The target is an XRE family transcriptional regulator from Cyanophyceae, possibly a single domain of it.

Target sequence: MNANDLKQDAPEITLESLIETSGKTQRELGIALGVTELTIRNWAKRRKIPRLDNAAALAAELGVSLKTLTRSLQIDVARVPDDTRYPSDD

Starting nanobody, numbered sequentially along the chain: QVQLVESGGGLVQPGGSLRLSCAASGFDLKDSEFNWYRQVPGQGLEWVTSILPEGLEMYADSVKGRFTVSRDNPKSTVSLQMNSLKPEDTGVYYCMASPLDDLSYRHWGQGTQVTVSS

The predicted pose of the binder on its target:
């Protein structure tokens, strides 16, 4: 396929867009994670980066993988090894 | 080898419905974002919808409420249900896949024609 003239490309995946797609408000996420709505807003506006524990909780609450979340935070994880060869932890 | 094959296009009257399919092979679907684009006659290529591996969906404003994207990882397919079709939806619809960790890779299908005409 030749993309002669891309008139309109897909929107950037951002934390704001993940939140919108989830159907949750930033206030609801703050309550669920035990942080302020301002904290959520600072992450969504990329003014601050969540610590790893909060990032894990955020990904879980949004129902997305950490790979999707880190992409939404503009963190490049292309060199991080894939650990999907452990499909279950019985 | 990565391959995407679209199907399901055709001629339909305004207000009608079509379901497009994108059959994927040669890569791991669970790590890829899938996208539908369309090329409207006389215009460039425009984004229509995306679906993430987790099943999160994004839609262009022009198709929200009328189109539904879905993926079936066991069958290696992505589908686009198009309802309430309008003449302005006419175009060649392309499936495009990108790995989540390397968006510079874009794998395109061959396209399938959708024509909405009375």
């Amino acid at each position: 396929m030749n993309a002669n003239d891309l008139k309109q490309d897909a929107p950037e995946i951002t934390l704001e867009s993940l939140i919108e797609t989830s159907g949750k408000t930033q206030r609801e996420l703050g309550i669920a994670l035990g942080v302020t709505e301002l904290t959520i807003r600072n992450w969504a506006k990329r003014r601050k980066i969540p610590r790893l524990d909060n990032a894990a909780a955020l990904a879980a609450e949004l129902g997305v993988s950490l790979k999707t979340l880190t992409r939404s935070l503009q963190i490049d994880v292309a060199r991080v090894p894939d650990d999907t060869r452990y499909p279950s932890d019985d | 080898q990565v391959q995407l094959v679209e199907s399901g296009g055709g001629l339909v009257q305004p207000g009608g419905s079509l379901r497009l399919s994108c059959a994927a092979s040669g890569f791991d679907l669970k790590d890829s974002e899938f996208n539908w684009y369309r090329q409207v006659p006389g215009q460039g290529l425009e984004w229509v919808t995306s679906i993430l591996p987790e099943g999160l969906e994004m839609y262009a404003d022009s198709v929200k409420g009328r189109f539904t994207v879905s993926r079936d990882n066991p069958k290696s397919t992505v589908s686009l249900q198009m309802n309430s079709l309008k003449p302005e939806d006419t175009g060649v619809y392309y499936c495009m896949a990108s790995p989540l960790d390397d968006l510079s890779y874009r794998h395109w299908g061959q396209g399938t024609q959708v024509t909405v005409s009375s």

All structures and binding effects described here come from computation rather than measurement.

The first mutant carries L100F and L103V in CDR3, where Leu100 packs against the target's Lys67 and Arg71, and Leu103 against Arg71. The calculation shows no preference between it and the starting design, which remains the baseline. Phe100 adds contact with the target's Thr68, but Val103 only grazes Arg71 and the binder's Asp31 loses its salt bridge to Lys67, so gains and losses may cancel.

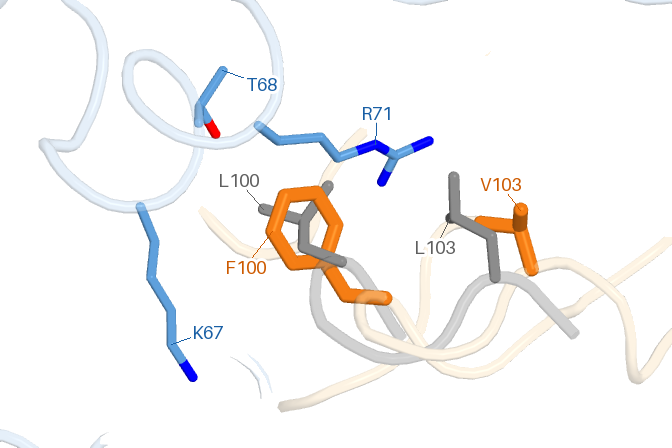
L100F and L103V beside the target's Lys67, Thr68 and Arg71, with old side chains gray, new ones orange and target residues blue. Throughout, dashed lines are the polar contacts of just the one model drawn; the discussion ignores those that don't recur across predictions.

In CDR2, L56Q replaces a leucine lying against the target's Thr21 and Val64, and E57T a glutamate that just reaches Thr21. This pair is favored by the calculation and becomes the baseline. Gln56 keeps only the Thr21 contact and Thr57 remains peripheral, so the contacts do not explain the gain.

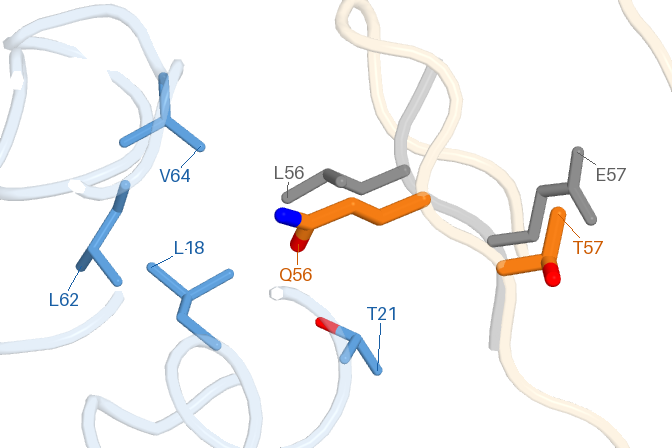
L56Q and E57T with the target's Leu18, Thr21, Leu62 and Val64.

M58R in CDR2 is combined with L103P in CDR3. Met58 rests on the target's Pro11, and Leu103 on its Arg71. The calculation favors this mutant, and both mutations are carried forward. Arg58 hydrogen-bonds to the Pro11 backbone and Pro103 still packs on Arg71, although the binder's Glu33 loses its salt bridge to that arginine. The new bond or a stiffer CDR3 could be responsible.

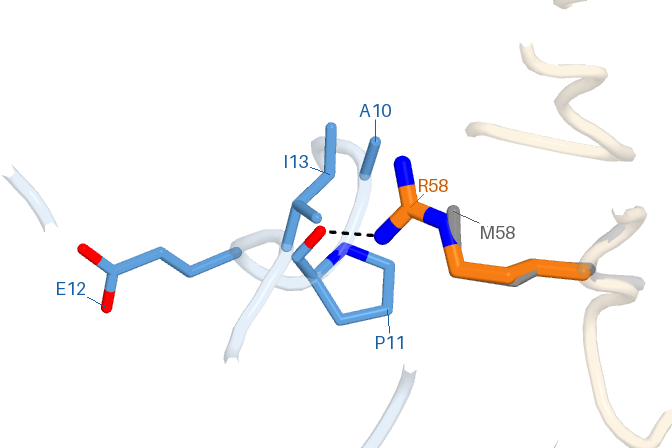
M58R with target residues Ala10 to Ile13.

D102S shortens a CDR3 aspartate that contacts the target's Ala78. The calculation is indifferent, and the baseline stands. Ser102 scarcely reaches Ala78, suggesting that this contact contributes little.

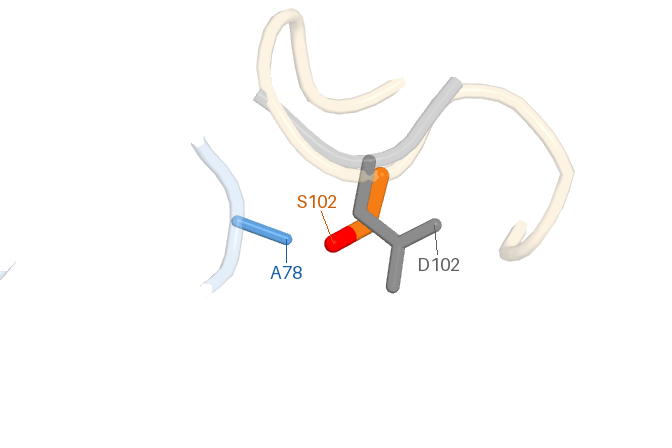
D102S next to the target's Ala78.

S50T and E54M both fall in CDR2. Ser50 brushes the target's Ala10, while Glu54 packs on its Val64 and Thr68 and hydrogen-bonds to Thr68 and to the side chain and backbone of Ser65. The mutant is strongly disfavored by the calculation. Thr50 stays marginal, and Met54 merely skims target residues Gly63 to Ser65. Losing the carboxylate's hydrogen bonds is the likely cause, though E54M is not tested alone.

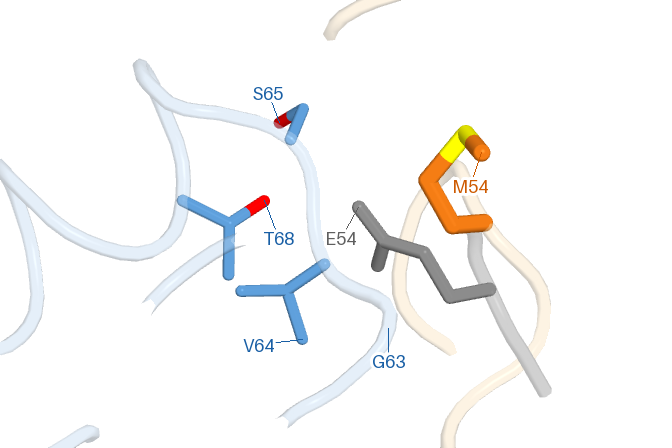
E54M with the target's Gly63, Val64, Ser65 and Thr68.

D101V removes a CDR3 aspartate that forms a salt bridge with the target's Lys67, shares a backbone hydrogen bond with Ala78 and lies near the like-charged Asp82. It is neither favored nor disfavored, and is not retained. Val101 packs on Lys67, Val77 and Ala78; this packing and relief from charge repulsion may offset the lost bonds.

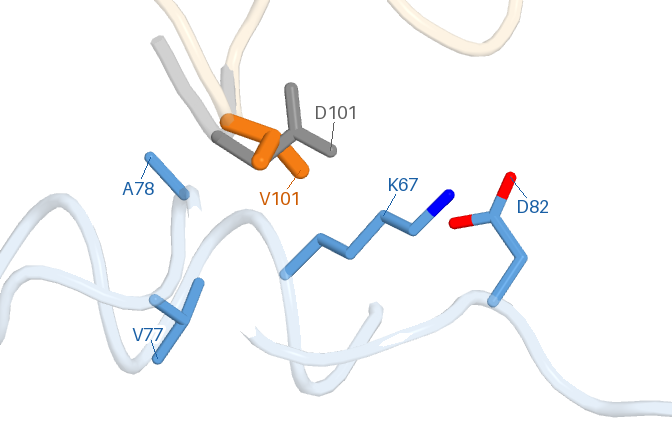
D101V among the target's Lys67, Val77, Ala78 and Asp82.

D102S returns with R106S, also in CDR3. Asp102 touches the target's Ala78, and Arg106 forms a salt bridge with its Asp9. The calculation disfavors the pair by a wide margin. Ser102 again hardly meets Ala78, and Ser106 has no stable contact. Since D102S alone is neutral, the loss points to R106S and the missing salt bridge.

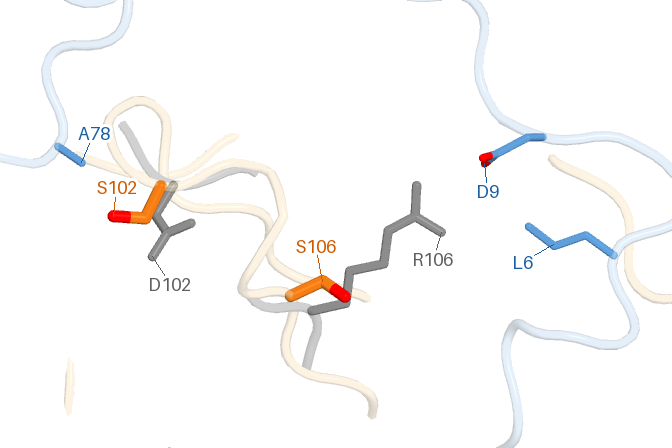
R106S and D102S with the target's Leu6, Asp9 and Ala78.

R58H replaces the CDR2 arginine bonded to the target's Pro11 backbone, and D101G the CDR3 aspartate bonded to its Lys67 and Ala78. Together they are heavily disfavored. His58 lies against the target's Ile13, Ser17 and Thr21, Gly101 only brushes Arg71, and the binder's Asp31 also loses its bridge to Lys67. Unlike valine, glycine offers no packing in exchange and may loosen the loop, but the histidine could share the blame.

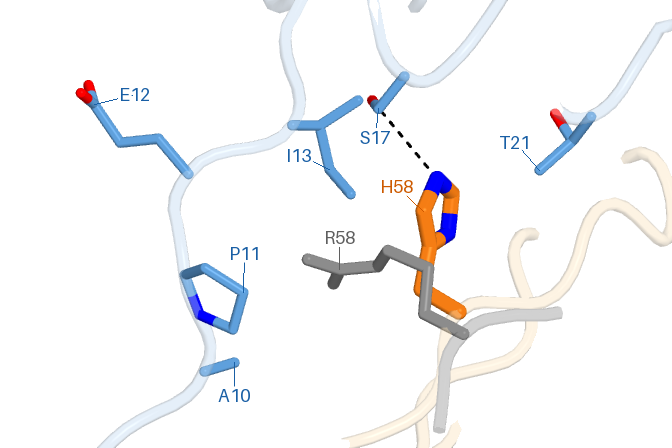
R58H with the target's Ala10 to Ile13, Ser17 and Thr21.

R58F changes the same arginine, the partner of the target's Pro11 backbone, on its own. The calculation places it level with the baseline, which keeps Arg58. Phe58 packs on the target's Ser17 and Thr21, so an aromatic ring can apparently substitute for the hydrogen bond.

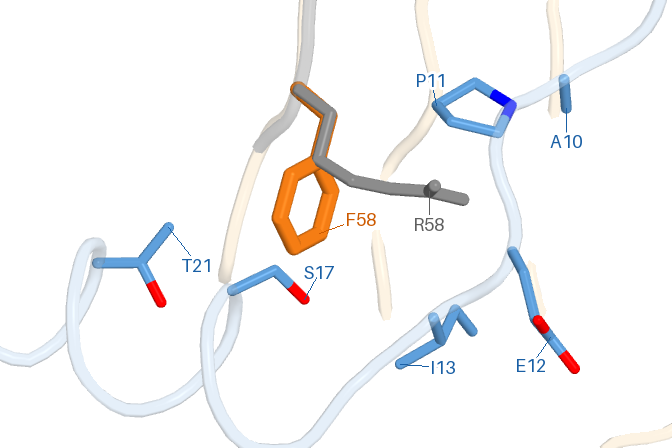
R58F with the target's Ala10 to Ile13, Ser17 and Thr21.

L100Q puts an amide in place of the CDR3 leucine, which in this baseline packs on the target's Lys67 and Thr68. This single mutation is strongly disfavored by the calculation. Gln100 hydrogen-bonds to Thr68 but gives up the packing, and the bridge from the binder's Asp31 to Lys67 disappears. The site probably needs a nonpolar group against the aliphatic part of the lysine.

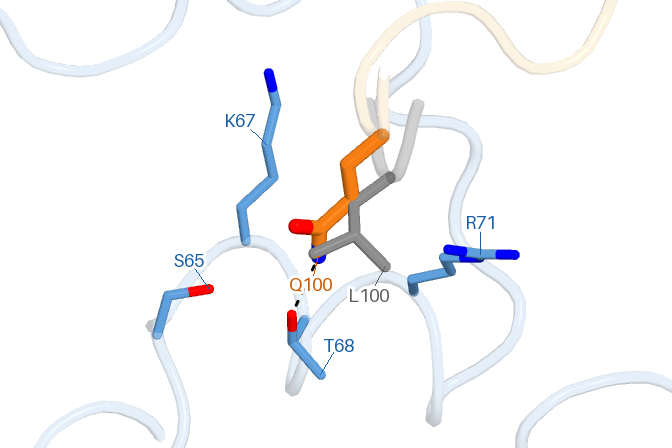
L100Q with the target's Ser65, Lys67, Thr68 and Arg71.

P53G alters a CDR2 proline in slight contact with the target's Thr68, while R106F replaces the CDR3 arginine paired with its Asp9. The calculation strongly disfavors the combination. No reliable binding arrangement emerges, so new contacts cannot be assigned. Phenylalanine, like serine, cannot pair with Asp9, and glycine may also make CDR2 too flexible.

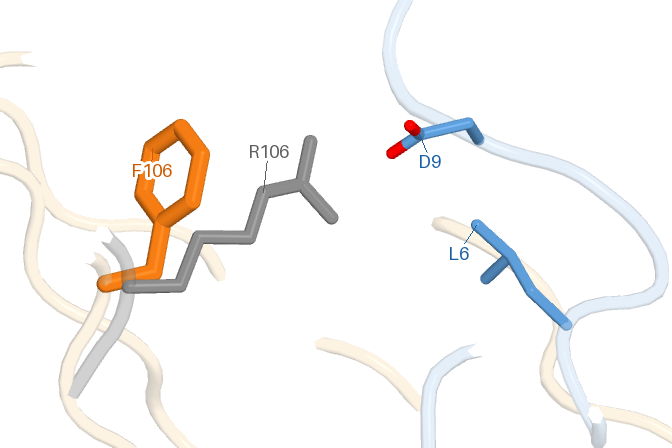
R106F, overlaid on the earlier design's pose, with the target's Leu6 and Asp9.

L52A in CDR2 and L100P in CDR3 replace two leucines that touch the target's Thr68, with Leu100 also contacting Lys67. This mutant is sharply disfavored, and its position on the target is uncertain. Both mutations trim nonpolar surface, and proline may distort CDR3, but their effects cannot be separated.

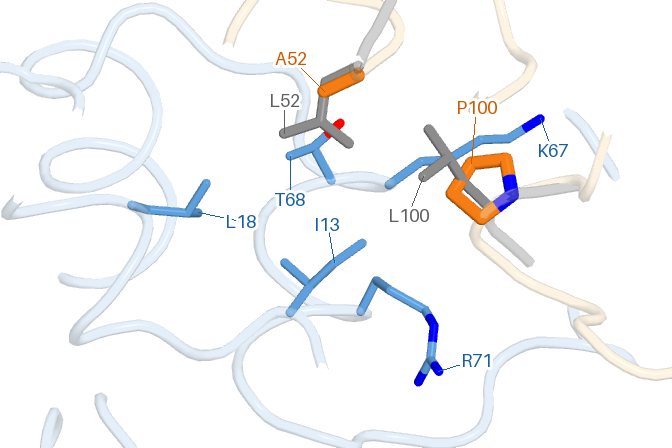
L100P and L52A, overlaid on the earlier design's pose, with the target's Ile13, Leu18, Lys67, Thr68 and Arg71.

D31S removes the CDR1 salt bridge to the target's Lys67, and L100F enlarges the leucine lying on Lys67 and Thr68. The calculation greatly favors the baseline over this mutant. Phe100 extends its contacts to the target's Ile13 and Arg71, whereas Ser31 only grazes Asp82. Phenylalanine was tolerated earlier in a different background, so Ser31 may be the problem, though the first mutant lost the same bridge without a net penalty.

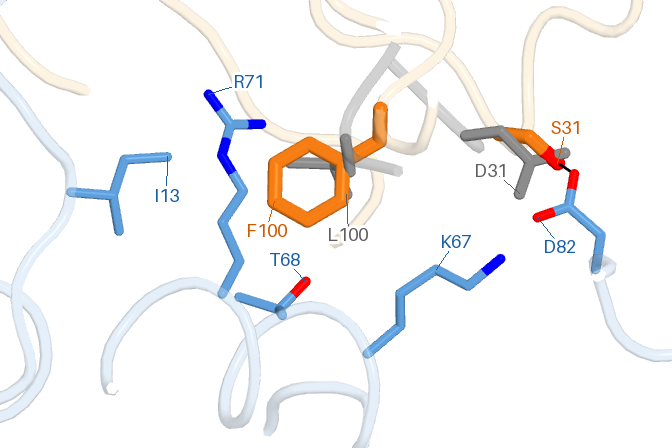
L100F and D31S with the target's Ile13, Lys67, Thr68, Arg71 and Asp82.

D31Q and D102N turn two aspartates into amides, one bridging to the target's Lys67 from CDR1 and the other touching its Ala78 from CDR3. The calculation finds little difference, leaving the baseline unchanged. Gln31 hydrogen-bonds to Lys67, and Asn102 makes only slight contact with Ala78. A neutral partner for the lysine appears sufficient at position 31.

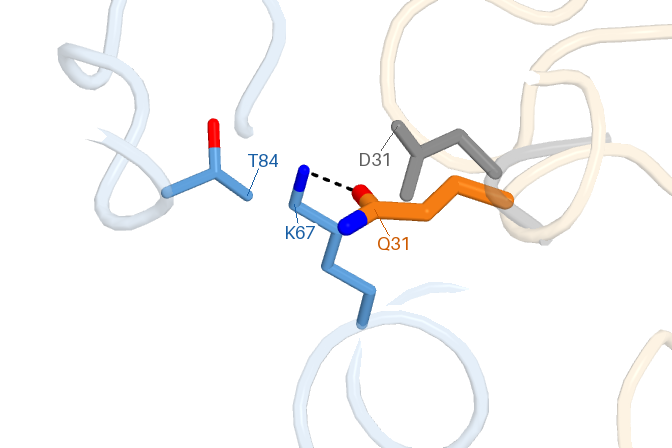
D31Q with the target's Lys67 and Thr84.

D101E lengthens the CDR3 acid that binds the target's Lys67 and the Ala78 backbone. The result is neutral, and Asp101 stays. Glu101 preserves both interactions and the proximity to the target's Asp82, which probably explains the tie.

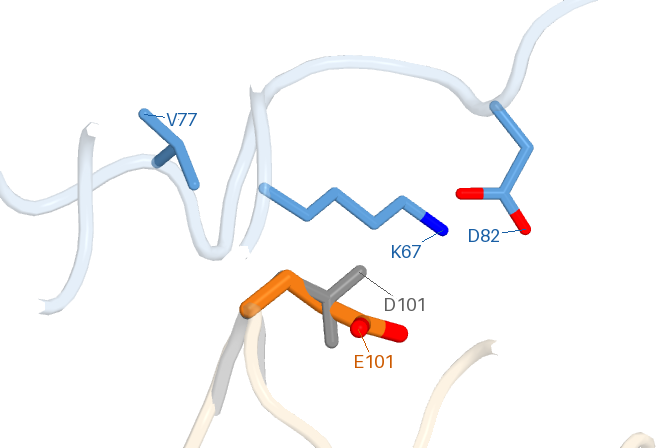
D101E with the target's Lys67, Val77 and Asp82.

L100F is now paired with P103R in CDR3. Leu100 contacts the target's Lys67 and Thr68, and Pro103 rests on its Arg71. The pair is strongly disfavored by the calculation. Phe100 packs on all three residues, but Arg103 brings a positive charge close to Arg71, and the binder's Asp31 loses its bridge to Lys67. Charge repulsion is a plausible cause, although a cost from phenylalanine is not excluded.

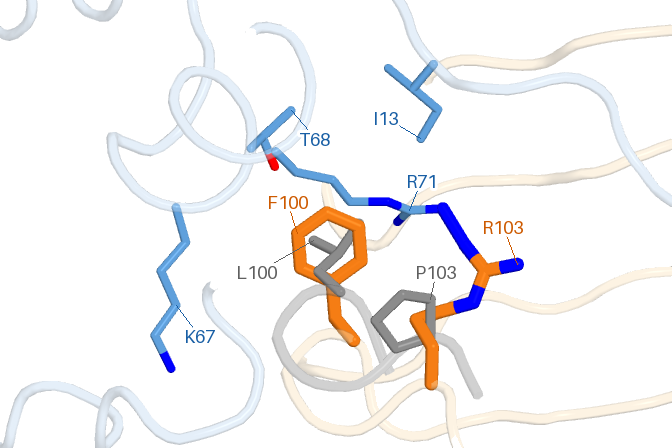
L100F and P103R with the target's Ile13, Lys67, Thr68 and Arg71.

E33V replaces a CDR1 glutamate that, in this baseline, lies against the target's Ile13 and no longer bridges to Arg71. The calculation favors the mutation, and it is adopted. Val33 keeps the Ile13 contact, and the binder's Leu52 shifts from Thr68 to join it. Exchanging an unpaired charge for a nonpolar side chain likely suits this hydrophobic spot.

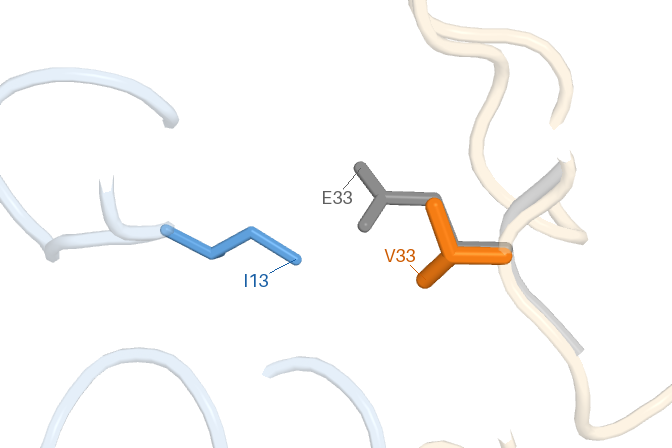
E33V against the target's Ile13.

The best design overall carries E33V, L56Q, E57T, M58R and L103P, and is strongly favored over the starting nanobody, with a confidently predicted interface.

Final sequence: QVQLVESGGGLVQPGGSLRLSCAASGFDLKDSVFNWYRQVPGQGLEWVTSILPEGQTRYADSVKGRFTVSRDNPKSTVSLQMNSLKPEDTGVYYCMASPLDDPSYRHWGQGTQVTVSS

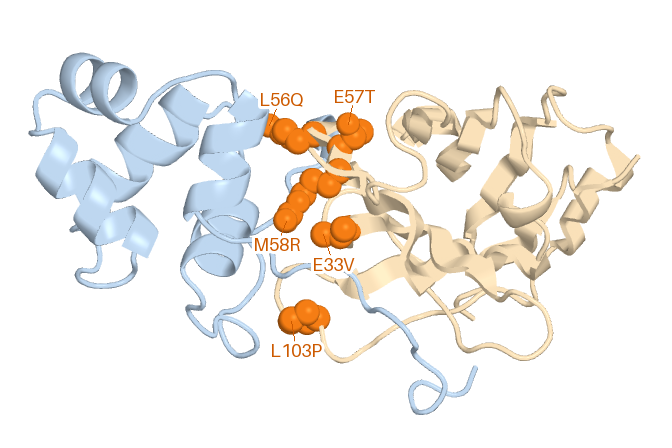
The final complex, with the target pale blue, the binder pale orange and side chains that differ from the start shown as orange spheres.

The predicted interface holds the target at two main places. Its N-terminal segment, Met1 to Pro11, lies along the binder's framework, where Leu45 and Trp47 provide backbone hydrogen bonds and packing, assisted by Tyr37, Gln43, Tyr94 and Trp108; none of these was mutated. The binder's loops cover the target's Ile13 and the surface from Val64 to Arg71.

The predictions favor nonpolar binder residues at 33 and 52 against Ile13, leucine at 100 against Lys67 and Thr68, and an uncharged residue such as proline at 103 beside Arg71. They also favor keeping Glu54 to accept hydrogen bonds from Ser65 and Thr68, Arg106 to pair with Asp9, and Asp or Gln at 31 facing Lys67, along with the Gln56 and Thr57 pair. There is latitude at 58 (Arg or Phe), 101 (Asp, Glu or Val) and 102 (Asp, Ser or Asn). They disfavor glutamine at 100 and, on evidence from paired mutations, a positive charge at 103, removal of Glu54 or Arg106, and glycine at 53 or 101.